How does an antibody hold a surface that is greasy in one spot and charged in the next? That is the problem posed by this site on a DUF3263 domain-containing protein from Cytophagales. Its helices offer leucine and alanine side chains, which favor nonpolar partners, but lysine, arginine, aspartate and glutamate sit close by, and nearby loops expose polar backbone. A binder has to cover the first without burying the second unpaired.

The binder is an antibody Fv, with a heavy chain (HC) and a light chain (LC). Every structure here is a model, and every outcome is a computed shift in binding that nobody has measured. Each design is compared with the baseline, meaning the best design so far. Residues are numbered sequentially along each chain shown.

Target: MVVSKNIEQSLRERLAQTEGGIKAAAALGGISERAAQKIMRFENVTQPTYDAFINGLDRLELAELQRRQENERKAVSKSLVA

Starting design, the first baseline: VH: EVQLEQSGAELMKPGASVKISCKATGYLDPYHILEWIKQRPGHSLEWIGEIVEFLDKIYYNEKVKGKVTFTADASSNTAYMQLSSLTSEDSAVYYCARKQNGNVYWGQGTTLTVSS VL: DIELTQSPATLSVTPGDSVSLSCRASQSVSFYLHWYQQKSHESPRLLIKYANSLESGIPSRFSGSGSGTDFTLSINSVETEDFGVYFCQQTYELPITFGGGTKLDIK

Predicted starting complex, target first:
């Protein structure tokens, strides 16, 4: 499995926008933190391991988006009450 | 190494509620997922849902909406599953399973029998 | 929900035989297909994760193959300790689902 410099840069940017980062994405993808660190270092991993990490990151980003939307909704509600 | 210890067998009447516990011990990672699985005799395994504590998220199977409530006590590393309005279809073995660091650990199961 | 169909429902073999168990998904689950063994009165035991990755401590006579919708668990030279029920599980999307199981019996 080959991880390009452009893909690695994108993953770093995506992870930087999340709480828990690599650890959280690995947990959601069902892989070890060590395997996730190999992905971030361009080391050999299997395609299923890479796909699992990306799936975990997708889930993490969805959870973060949902959290932002809930916070925005609460802020609007508070403003309307005041 | 992680061990999951579930509460003991329960014999309940229809309409009652029950709370099953799952206590984790060993080398516990805060980045974990806890799942609950049902197995009725002669049926396959059925995923009830999961708790992703580090996301503050709970996911339920749509089939159990309104039947099941997950809670947890972080100080004792114990998770709970409450089943309400029990019927004979709730008679099953219930498992908790913990996923962390690429591994899966299973509890020993809790047998629930609901009879009139 | 993604349905997993296992076949055959029961497979009777003699120790030393080699067998293949089938799991078919109703839609692609990519490589997110796992195999469990369950013996009577025991919790499920993970054998294979991500279609073909052998879990630590599982004998090398177990192997997995496939991707997408069609998956196979193979046991080369079945031993008496291998008898029990085998389940496939997908984790591609929620709700997580399991196949109906294949019972491996002594002939």
């Amino acid at each position: 499995m080959v991880v390009s410099k452009n893909i690695e840069q994108s993953l770093r940017e995506r992870l930087a926008q999340t709480e828990g980062g690599i650890k959280a994405a690995a947990a959601l993808g069902g892989i070890s933190e060590r395997a996730a660190q190999k992905i971030m270092r361009f080391e050999n991993v299997t395609q299923p391991t890479y796909d699992a990490f990306i799936n975990g990151l997708d889930r993490l980003e969805l959870a973060e988006l949902q959290r932002r939307q809930e916070n925005e909704r609460k802020a609007v509600s508070k403003s309307l009450v005041a | 190494e992680v061990q999951l210890e579930q509460s003991g067998a329960e014999l309940m009447k229809p309409g009652a509620s029950v709370k099953i516990s799952c206590k984790a011990t060993g080398y516990l990672d805060p980045y974990h997922i806890l799942e609950w699985i049902k197995q009725r005799p002669g049926h396959s395994l059925e995923w009830i849902g999961e708790i992703v504590e580090f996301l503050d998220k709970i996911y339920y199977n749509e089939k159990v909406k309104g039947k099941v409530t997950f809670t947890a006590d972080a100080s004792s590393n114990t998770a709970y599953m409450q089943l309400s309005s029990l019927t004979s279809e709730d008679s099953a073995v219930y498992y908790c399973a913990r996923k962390q660091n690429g591994n899966v650990y299973w509890g020993q199961g809790t047998t629930l029998t609901v009879s009139s | 929900d993604i349905e997993l169909t296992q076949s055959p429902a029961t497979l009777s073999v003699t120790p030393g035989d080699s067998v293949s168990l089938s799991c078919r998904a109703s839609q692609s689950v990519s490589f997110y297909l796992h195999w469990y063994q369950q013996k009577s009165h025991e919790s499920p035991r993970l054998l294979i994760k991500y279609a073909n990755s052998l879990e630590s401590g599982i004998p090398s006579r177990f192997s997995g193959s496939g991707s997408g919708t069609d998956f196979t668990l193979s046991i080369n030279s079945v031993e008496t300790e291998d008898f029990g029920v085998y389940f496939c599980q997908q984790t591609y999307e929620l709700p997580i689902t399991f196949g109906g199981g294949t019972k491996l019996d002594i002939k």

What happens if HC N101D, in the third heavy loop, is combined with LC F31T in the first light loop and LC Y50L in the second?

Prediction: this design is a better predicted binder, and it becomes the baseline. HC Asp101 keeps what HC Asn101 had, contact with the target's Ser32 and a hydrogen bond to the backbone of Glu33. LC Thr31 still touches Pro48, as LC Phe31 did. LC Tyr50 gives up a hydrogen bond to the backbone of Gly29, while LC Leu50 rests on both Pro48 and Ala52. Nonpolar leucine plausibly suits those two neighbors, but the three edits share the credit.

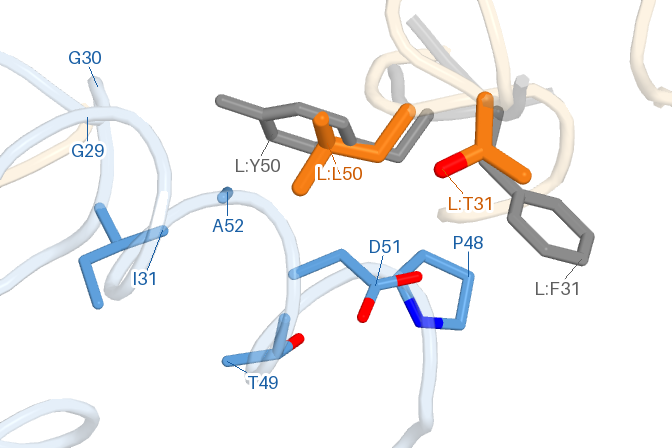
Close-up of LC Y50L and LC F31T beside the target's Pro48, Asp51 and Ala52, with old side chains gray, new ones orange and target residues blue. Only one of the repeated predictions is pictured each time, with dashes for its possible hydrogen bonds; the text counts only contacts that most of the models share.

Does it matter if LC S53E puts a longer, charged side chain in the second light loop?

Prediction: the edit is predicted to be helpful, and it is carried forward. LC Ser53 has no lasting contact with the target; LC Glu53 forms hydrogen bonds with Thr46 and Thr49. LC Tyr32 loses its hydrogen bond to the backbone of Ala52 along the way. The likely gain is reach, since glutamate is longer than serine and can meet the polar threonines.

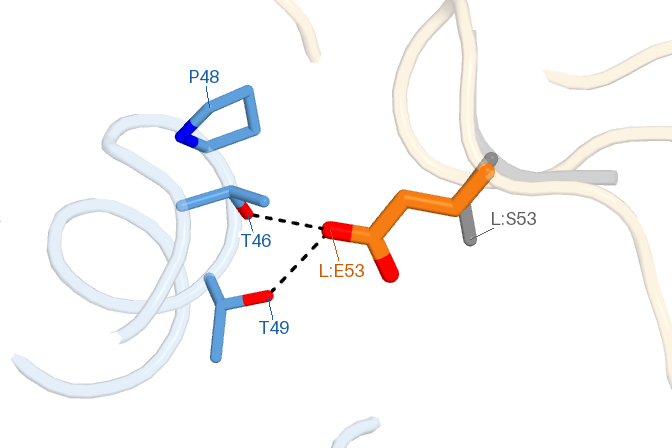
Close-up of LC S53E with the target's Thr46, Pro48 and Thr49.

What if three aromatic residues shrink or change character together: HC Y31H in the first heavy loop, HC F54I in the second, and LC Y32D in the first light loop?

Prediction: the design is much less likely to bind, by the model, so the baseline stands. HC Tyr31 covers Gly20, Lys23 and Ala24, whereas HC His31 meets only Lys23. HC Phe54 spans Ala24, Ala27 and Leu28; HC Ile54 reaches Lys23 and Ala24 instead. LC Tyr32 contacts Asp51, Ala52 and Asn55, but LC Asp32 only grazes the last two. Lost aromatic surface may explain much of this, though the edits cannot be separated.

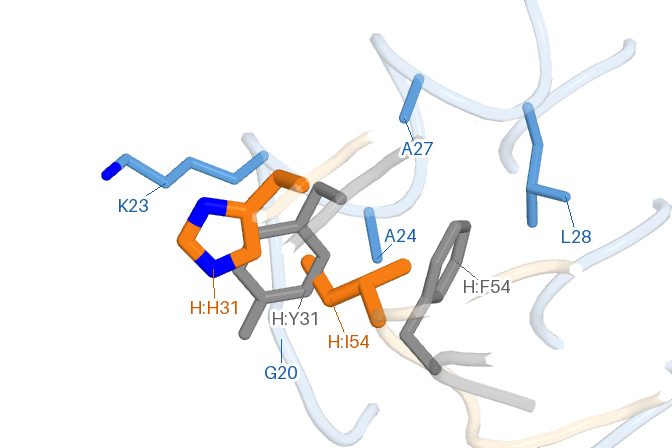
Close-up of HC F54I and HC Y31H with the target's Lys23, Ala24, Ala27 and Leu28.

How does the baseline take HC Y31I, HC D101G and LC L50Y at once?

Prediction: the trio is predicted to be strongly damaging, and none of it is kept. In the baseline, HC Tyr31 lies against Gly20, Lys23 and Ala24, HC Asp101 engages Ser32 and the backbone of Glu33, and LC Leu50 covers Pro48 and Ala52. The model does not settle on a placement for the edited binder, so the new contacts are unknown. Glycine has no side chain to replace aspartate's hydrogen bond, which may contribute.

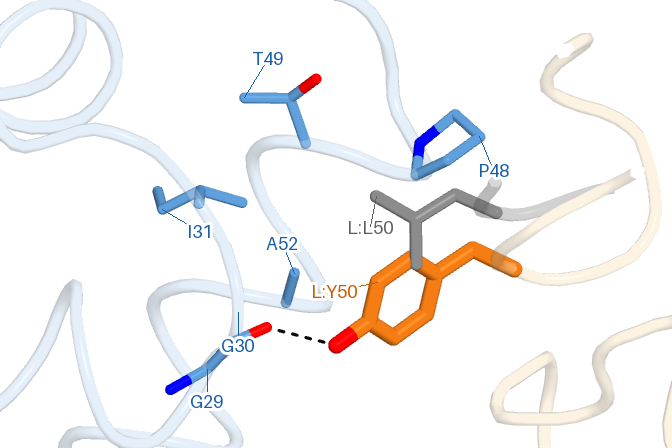
Close-up of LC L50Y with the target's Gly29, Pro48 and Ala52.

Can the site accept HC I33F in the first heavy loop, HC K57T in the second and LC L50V in the second light loop?

Prediction: this design ranks far worse, and the baseline is unchanged. HC Ile33 normally sits on Leu28, HC Lys57 hydrogen-bonds to Gln66, and LC Leu50 covers Pro48 and Ala52. With the edits, no reliable arrangement emerges to compare. All three change side-chain size, which may upset the fit, but which one matters most is open.

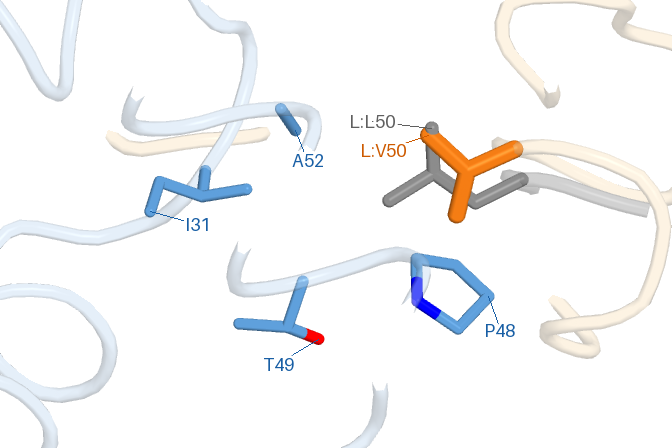
Close-up of LC L50V with the target's Pro48, Thr49 and Ala52.

What follows from HC L55F in the second heavy loop, with LC L50R and LC N52H in the second light loop?

Prediction: it is a far poorer predicted binder and is set aside. HC Phe55 actually touches more than HC Leu55 did, adding Leu60 and Glu64 to Leu28 and Ala63. On the light chain, LC Arg50 swaps the contacts with Pro48 and Ala52 for a hydrogen bond to the backbone of Gly30, and LC Glu53 loses both threonines. LC Asn52 only brushes Pro48, and LC His52 holds nothing steadily. A charged arginine probably makes a poor stand-in for leucine here, and the extra heavy-chain contact does not make up the difference.

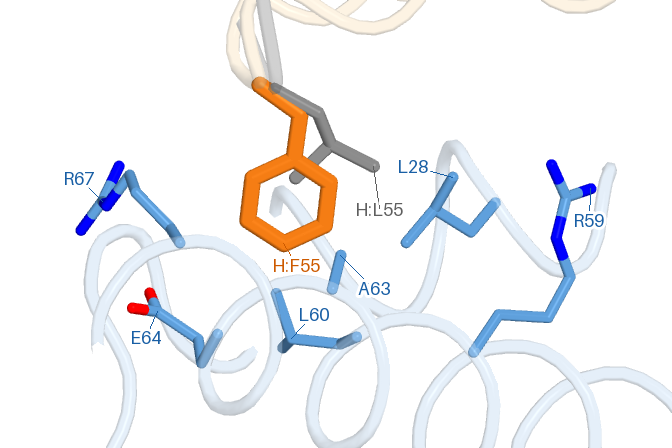
Close-up of HC L55F with the target's Leu28, Leu60, Ala63 and Glu64.

Is a leucine enough at HC 54, in the edit HC F54L, when LC L50Q changes the light chain too?

Prediction: the pair is predicted to be harmful, and the baseline holds. HC Phe54 touches Ala24, Ala27 and Leu28; HC Leu54 keeps only Leu28. LC Gln50 retains Pro48 but not Ala52, and HC Tyr31 loses Gly20. Both new side chains cover less nonpolar surface, a reasonable explanation that still leaves the blame shared.

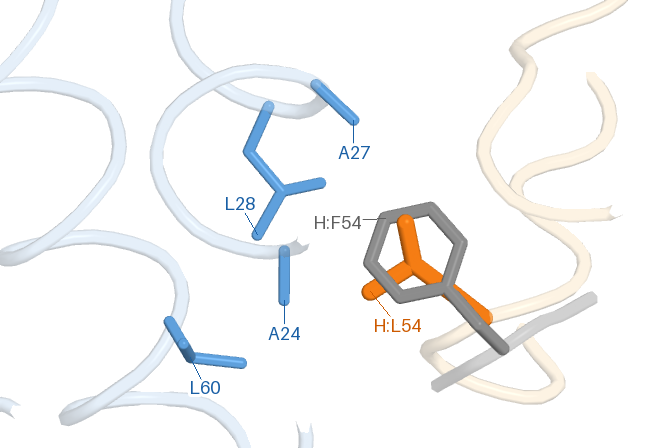
Close-up of HC F54L with the target's Ala24, Ala27 and Leu28.

What does LC L50Y do alone, returning the tyrosine of the starting design to an otherwise unchanged baseline?

Prediction: it ranks worse, so LC Leu50 stays. LC Tyr50 keeps Pro48 and Ala52 and regains the hydrogen bond to the backbone of Gly29, but LC Thr31 loses its contact with Pro48. Tyrosine's greater bulk may disturb that neighbor, though the contacts alone do not fully account for the drop. Because nothing else changes, the preference for leucine over tyrosine belongs to this position.

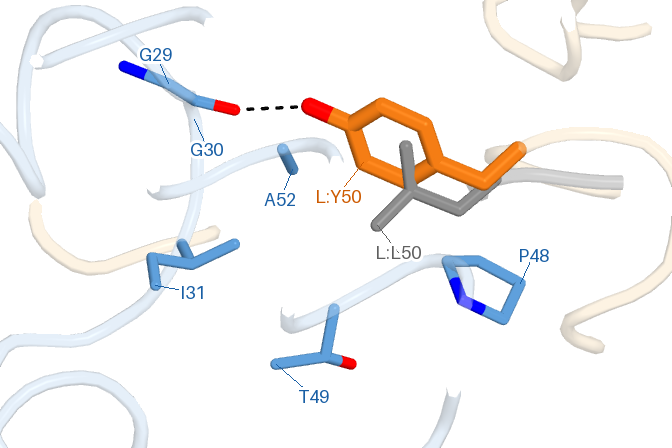
Close-up of LC L50Y with the target's Gly29, Pro48 and Ala52.

And HC Y31S by itself, a small polar residue in place of a large aromatic one?

Prediction: this single edit is predicted to be severely harmful, and it is not adopted. HC Tyr31 spans Gly20, Lys23 and Ala24, while HC Ser31 touches only Lys23. A new salt bridge between HC Asp29 and Lys23 does not rescue the design. Serine is probably too small to cover the surface that tyrosine does.

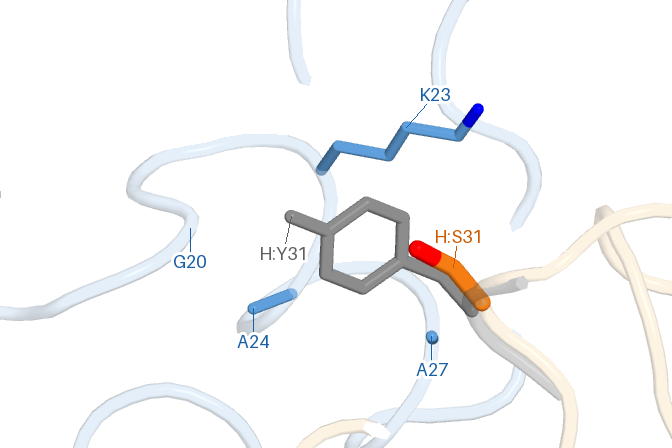
Close-up of HC Y31S with the target's Gly20, Lys23 and Ala24.

How do HC I33V, HC L55P and HC K57T fare together across the first two heavy loops?

Prediction: the design is far less likely to bind, by the model, and the baseline remains. The residues replaced are HC Ile33 on Leu28, HC Leu55 on Leu28 and Ala63, and HC Lys57 with its hydrogen bond to Gln66. The edited complex has no dependable predicted geometry. Threonine is shorter than lysine and uncharged, so that bond may be hard to replace, but the edits are not separated.

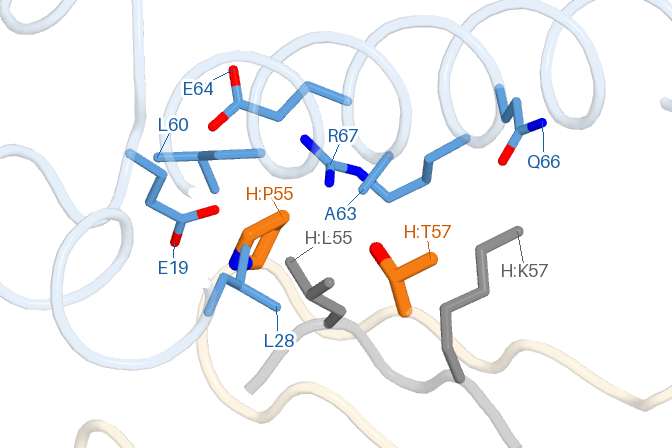
Close-up of HC L55P and HC K57T with the target's Leu28, Ala63 and Gln66.

Would HC Y31N, paired with LC L50M, keep the interface together?

Prediction: the combination is a much poorer predicted binder, and the baseline does not move. At stake are the contacts of HC Tyr31 with Gly20, Lys23 and Ala24, and of LC Leu50 with Pro48 and Ala52. What replaces them cannot be read, because the pose is uncertain. Asparagine is smaller than tyrosine and not aromatic, a likely handicap; the part played by methionine is unclear.

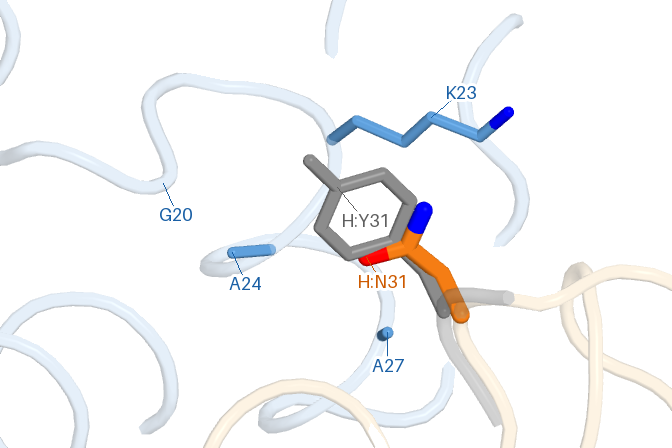
Close-up of HC Y31N with the target's Gly20, Lys23 and Ala24.

What if HC Y31E brings a negative charge near Lys23, alongside HC L55P and HC G102A, the last in the third heavy loop?

Prediction: the set is predicted to be highly damaging and is dropped. HC Tyr31 and HC Leu55 give up established contacts, with Gly20, Lys23 and Ala24 and with Leu28 and Ala63. HC Gly102 only skims Gly30, Ile31 and Ser32. No trustworthy placement shows whether glutamate pairs with the lysine. Any such attraction evidently does not offset the rest, perhaps because tyrosine's aromatic surface is missing.

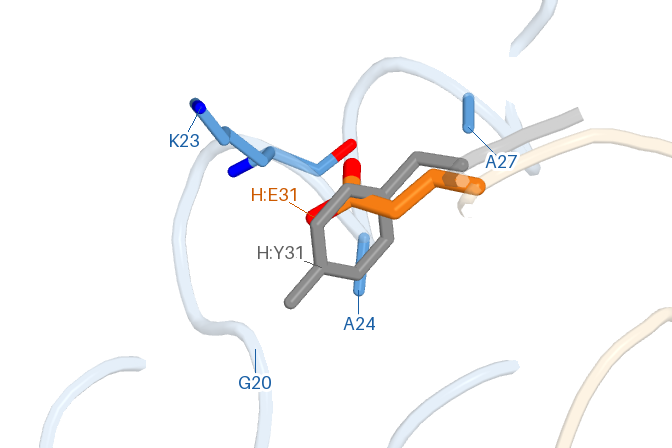
Close-up of HC Y31E, laid onto the earlier design's pose, with the target's Gly20, Lys23 and Ala24.

Can a large aromatic residue replace the aspartate in the third heavy loop, as HC D101F?

Prediction: the edit ranks far worse, and HC Asp101 is retained. The aspartate touches Ser32 and hydrogen-bonds to the backbone of Glu33. HC Phe101 lies against Lys23 and Glu33 instead. HC Asp29 gains a salt bridge with Lys23, and LC Tyr32 a hydrogen bond to the backbone of Ala52, yet neither compensates. Phenylalanine's side chain cannot hydrogen-bond, and it sets a nonpolar ring beside charged residues.

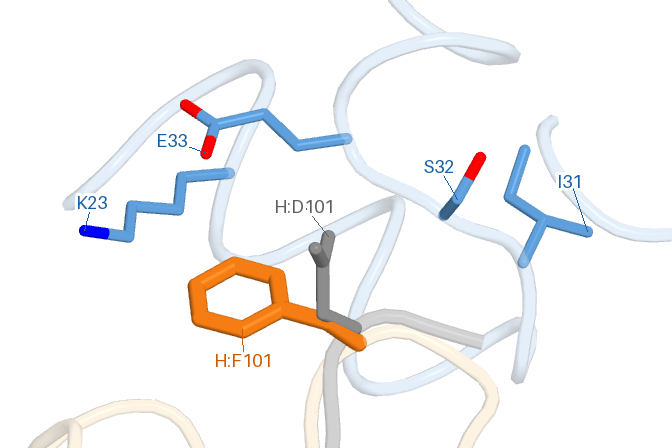
Close-up of HC D101F with the target's Lys23, Ser32 and Glu33.

What if the same position loses its side chain altogether, HC D101G, while LC K49R swaps one positive framework residue for another?

Prediction: the design is a poorer predicted binder, and the baseline carries on. HC Gly101 merely skirts Ile31 and Ser32, without the hydrogen bond to Glu33. LC Lys49 and LC Arg49 both make only slight contact with Gly30. The missing aspartate side chain is the likelier cause, though the pairing leaves some doubt.

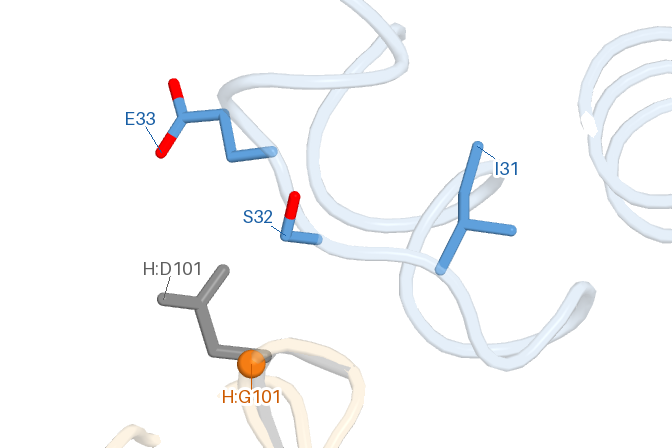
Close-up of HC D101G with the target's Ile31, Ser32 and Glu33.

How does the baseline respond to HC L55M and HC Y59R in the second heavy loop, plus LC L50S?

Prediction: together these are predicted to be very harmful, and they go no further. HC Met55 keeps Leu28 but loses Ala63. HC Tyr59 only skims the target's Arg59, and HC Arg59 has no stable contact. LC Ser50 drops Ala52 and scarcely meets Pro48. Small, polar serine is a weak substitute for leucine, and two like-charged arginines would repel if close, but the shares are unknown.

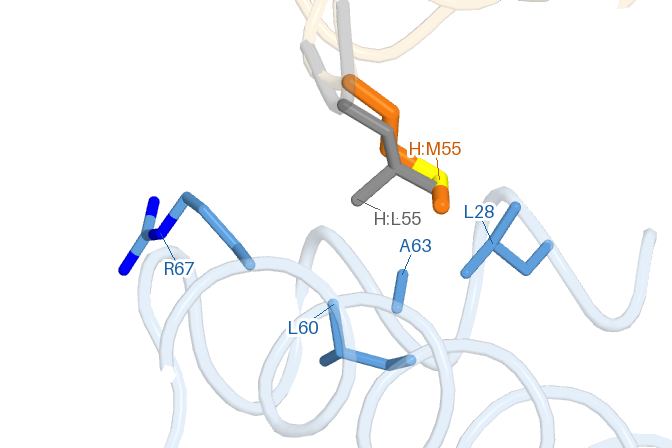
Close-up of HC L55M with the target's Leu28, Leu60 and Ala63.

What comes of LC Y32N in the first light loop with HC H32Y in the first heavy loop?

Prediction: the pair is predicted to be advantageous and becomes the new baseline. LC Tyr32 touches Asp51, Ala52 and Asn55 and hydrogen-bonds to the backbone of Asp51; LC Asn32 keeps a single hydrogen bond, to Asn55. The backbone of LC Tyr92 also bonds to Asn55, and LC Leu94 settles on Arg59. Against that, HC Tyr31 loses Gly20, HC Leu55 loses Ala63, and HC Lys57 loses Gln66. HC 32 has no steady target contact before or after. Small, neutral asparagine may suit this polar patch, but the contacts do not clearly explain the gain, and the credit is shared.

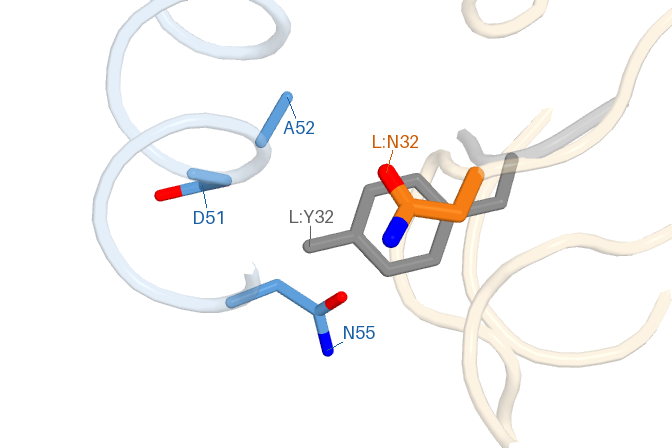
Close-up of LC Y32N with the target's Asp51, Ala52 and Asn55.

Which design stands at the end? This last baseline is the best overall, and it ranks far better than the starting design. It carries HC H32Y and N101D with LC F31T, Y32N, Y50L and S53E.

Final design: VH: EVQLEQSGAELMKPGASVKISCKATGYLDPYYILEWIKQRPGHSLEWIGEIVEFLDKIYYNEKVKGKVTFTADASSNTAYMQLSSLTSEDSAVYYCARKQDGNVYWGQGTTLTVSS VL: DIELTQSPATLSVTPGDSVSLSCRASQSVSTNLHWYQQKSHESPRLLIKLANELESGIPSRFSGSGSGTDFTLSINSVETEDFGVYFCQQTYELPITFGGGTKLDIK

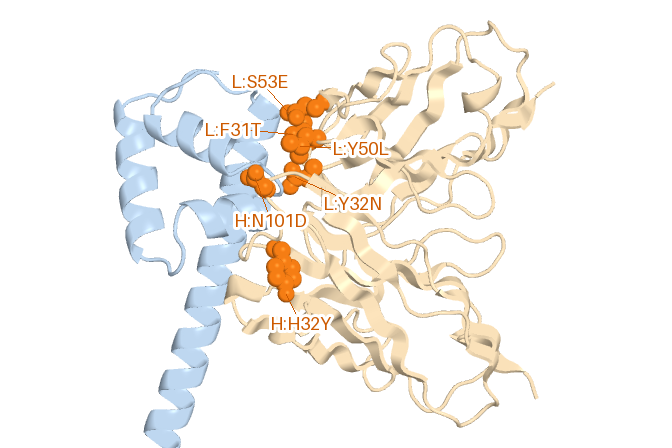
The whole final complex, target pale blue and binder pale orange, with the side chains that differ from the start as orange spheres.

So what does this target want from a binder? The predictions favor a large aromatic residue at HC 31, over Lys23 and Ala24: serine alone is far worse there, and every other replacement appears in a losing combination. They also favor phenylalanine at HC 54 against Ala24, Ala27 and Leu28, and leucine at HC 55 near Leu28, though neither is tested alone. HC Ile33, also on Leu28, is changed only in losing groups.

At HC 101 the predictions favor a side chain that can hydrogen-bond to the backbone of Glu33. Aspartate does so, phenylalanine fails alone, and glycine fails in company. On the light chain, leucine at LC 50 beats tyrosine in a direct comparison, and the other substitutes lose only in mixed designs. Glutamate at LC 53 helps by itself, beside the threonines. Asparagine at LC 32 looks favorable, with its credit shared.

HC Glu50 forms a salt bridge with Arg59 in both the first and final designs; it is never edited, so its value is inferred. HC Lys57 is less certain, since the final design lacks its bond to Gln66. What the predictions advise against is trimming the aromatic residues at HC 31 and HC 54, placing charged or small polar residues at LC 50, and counting contacts as if more were always better.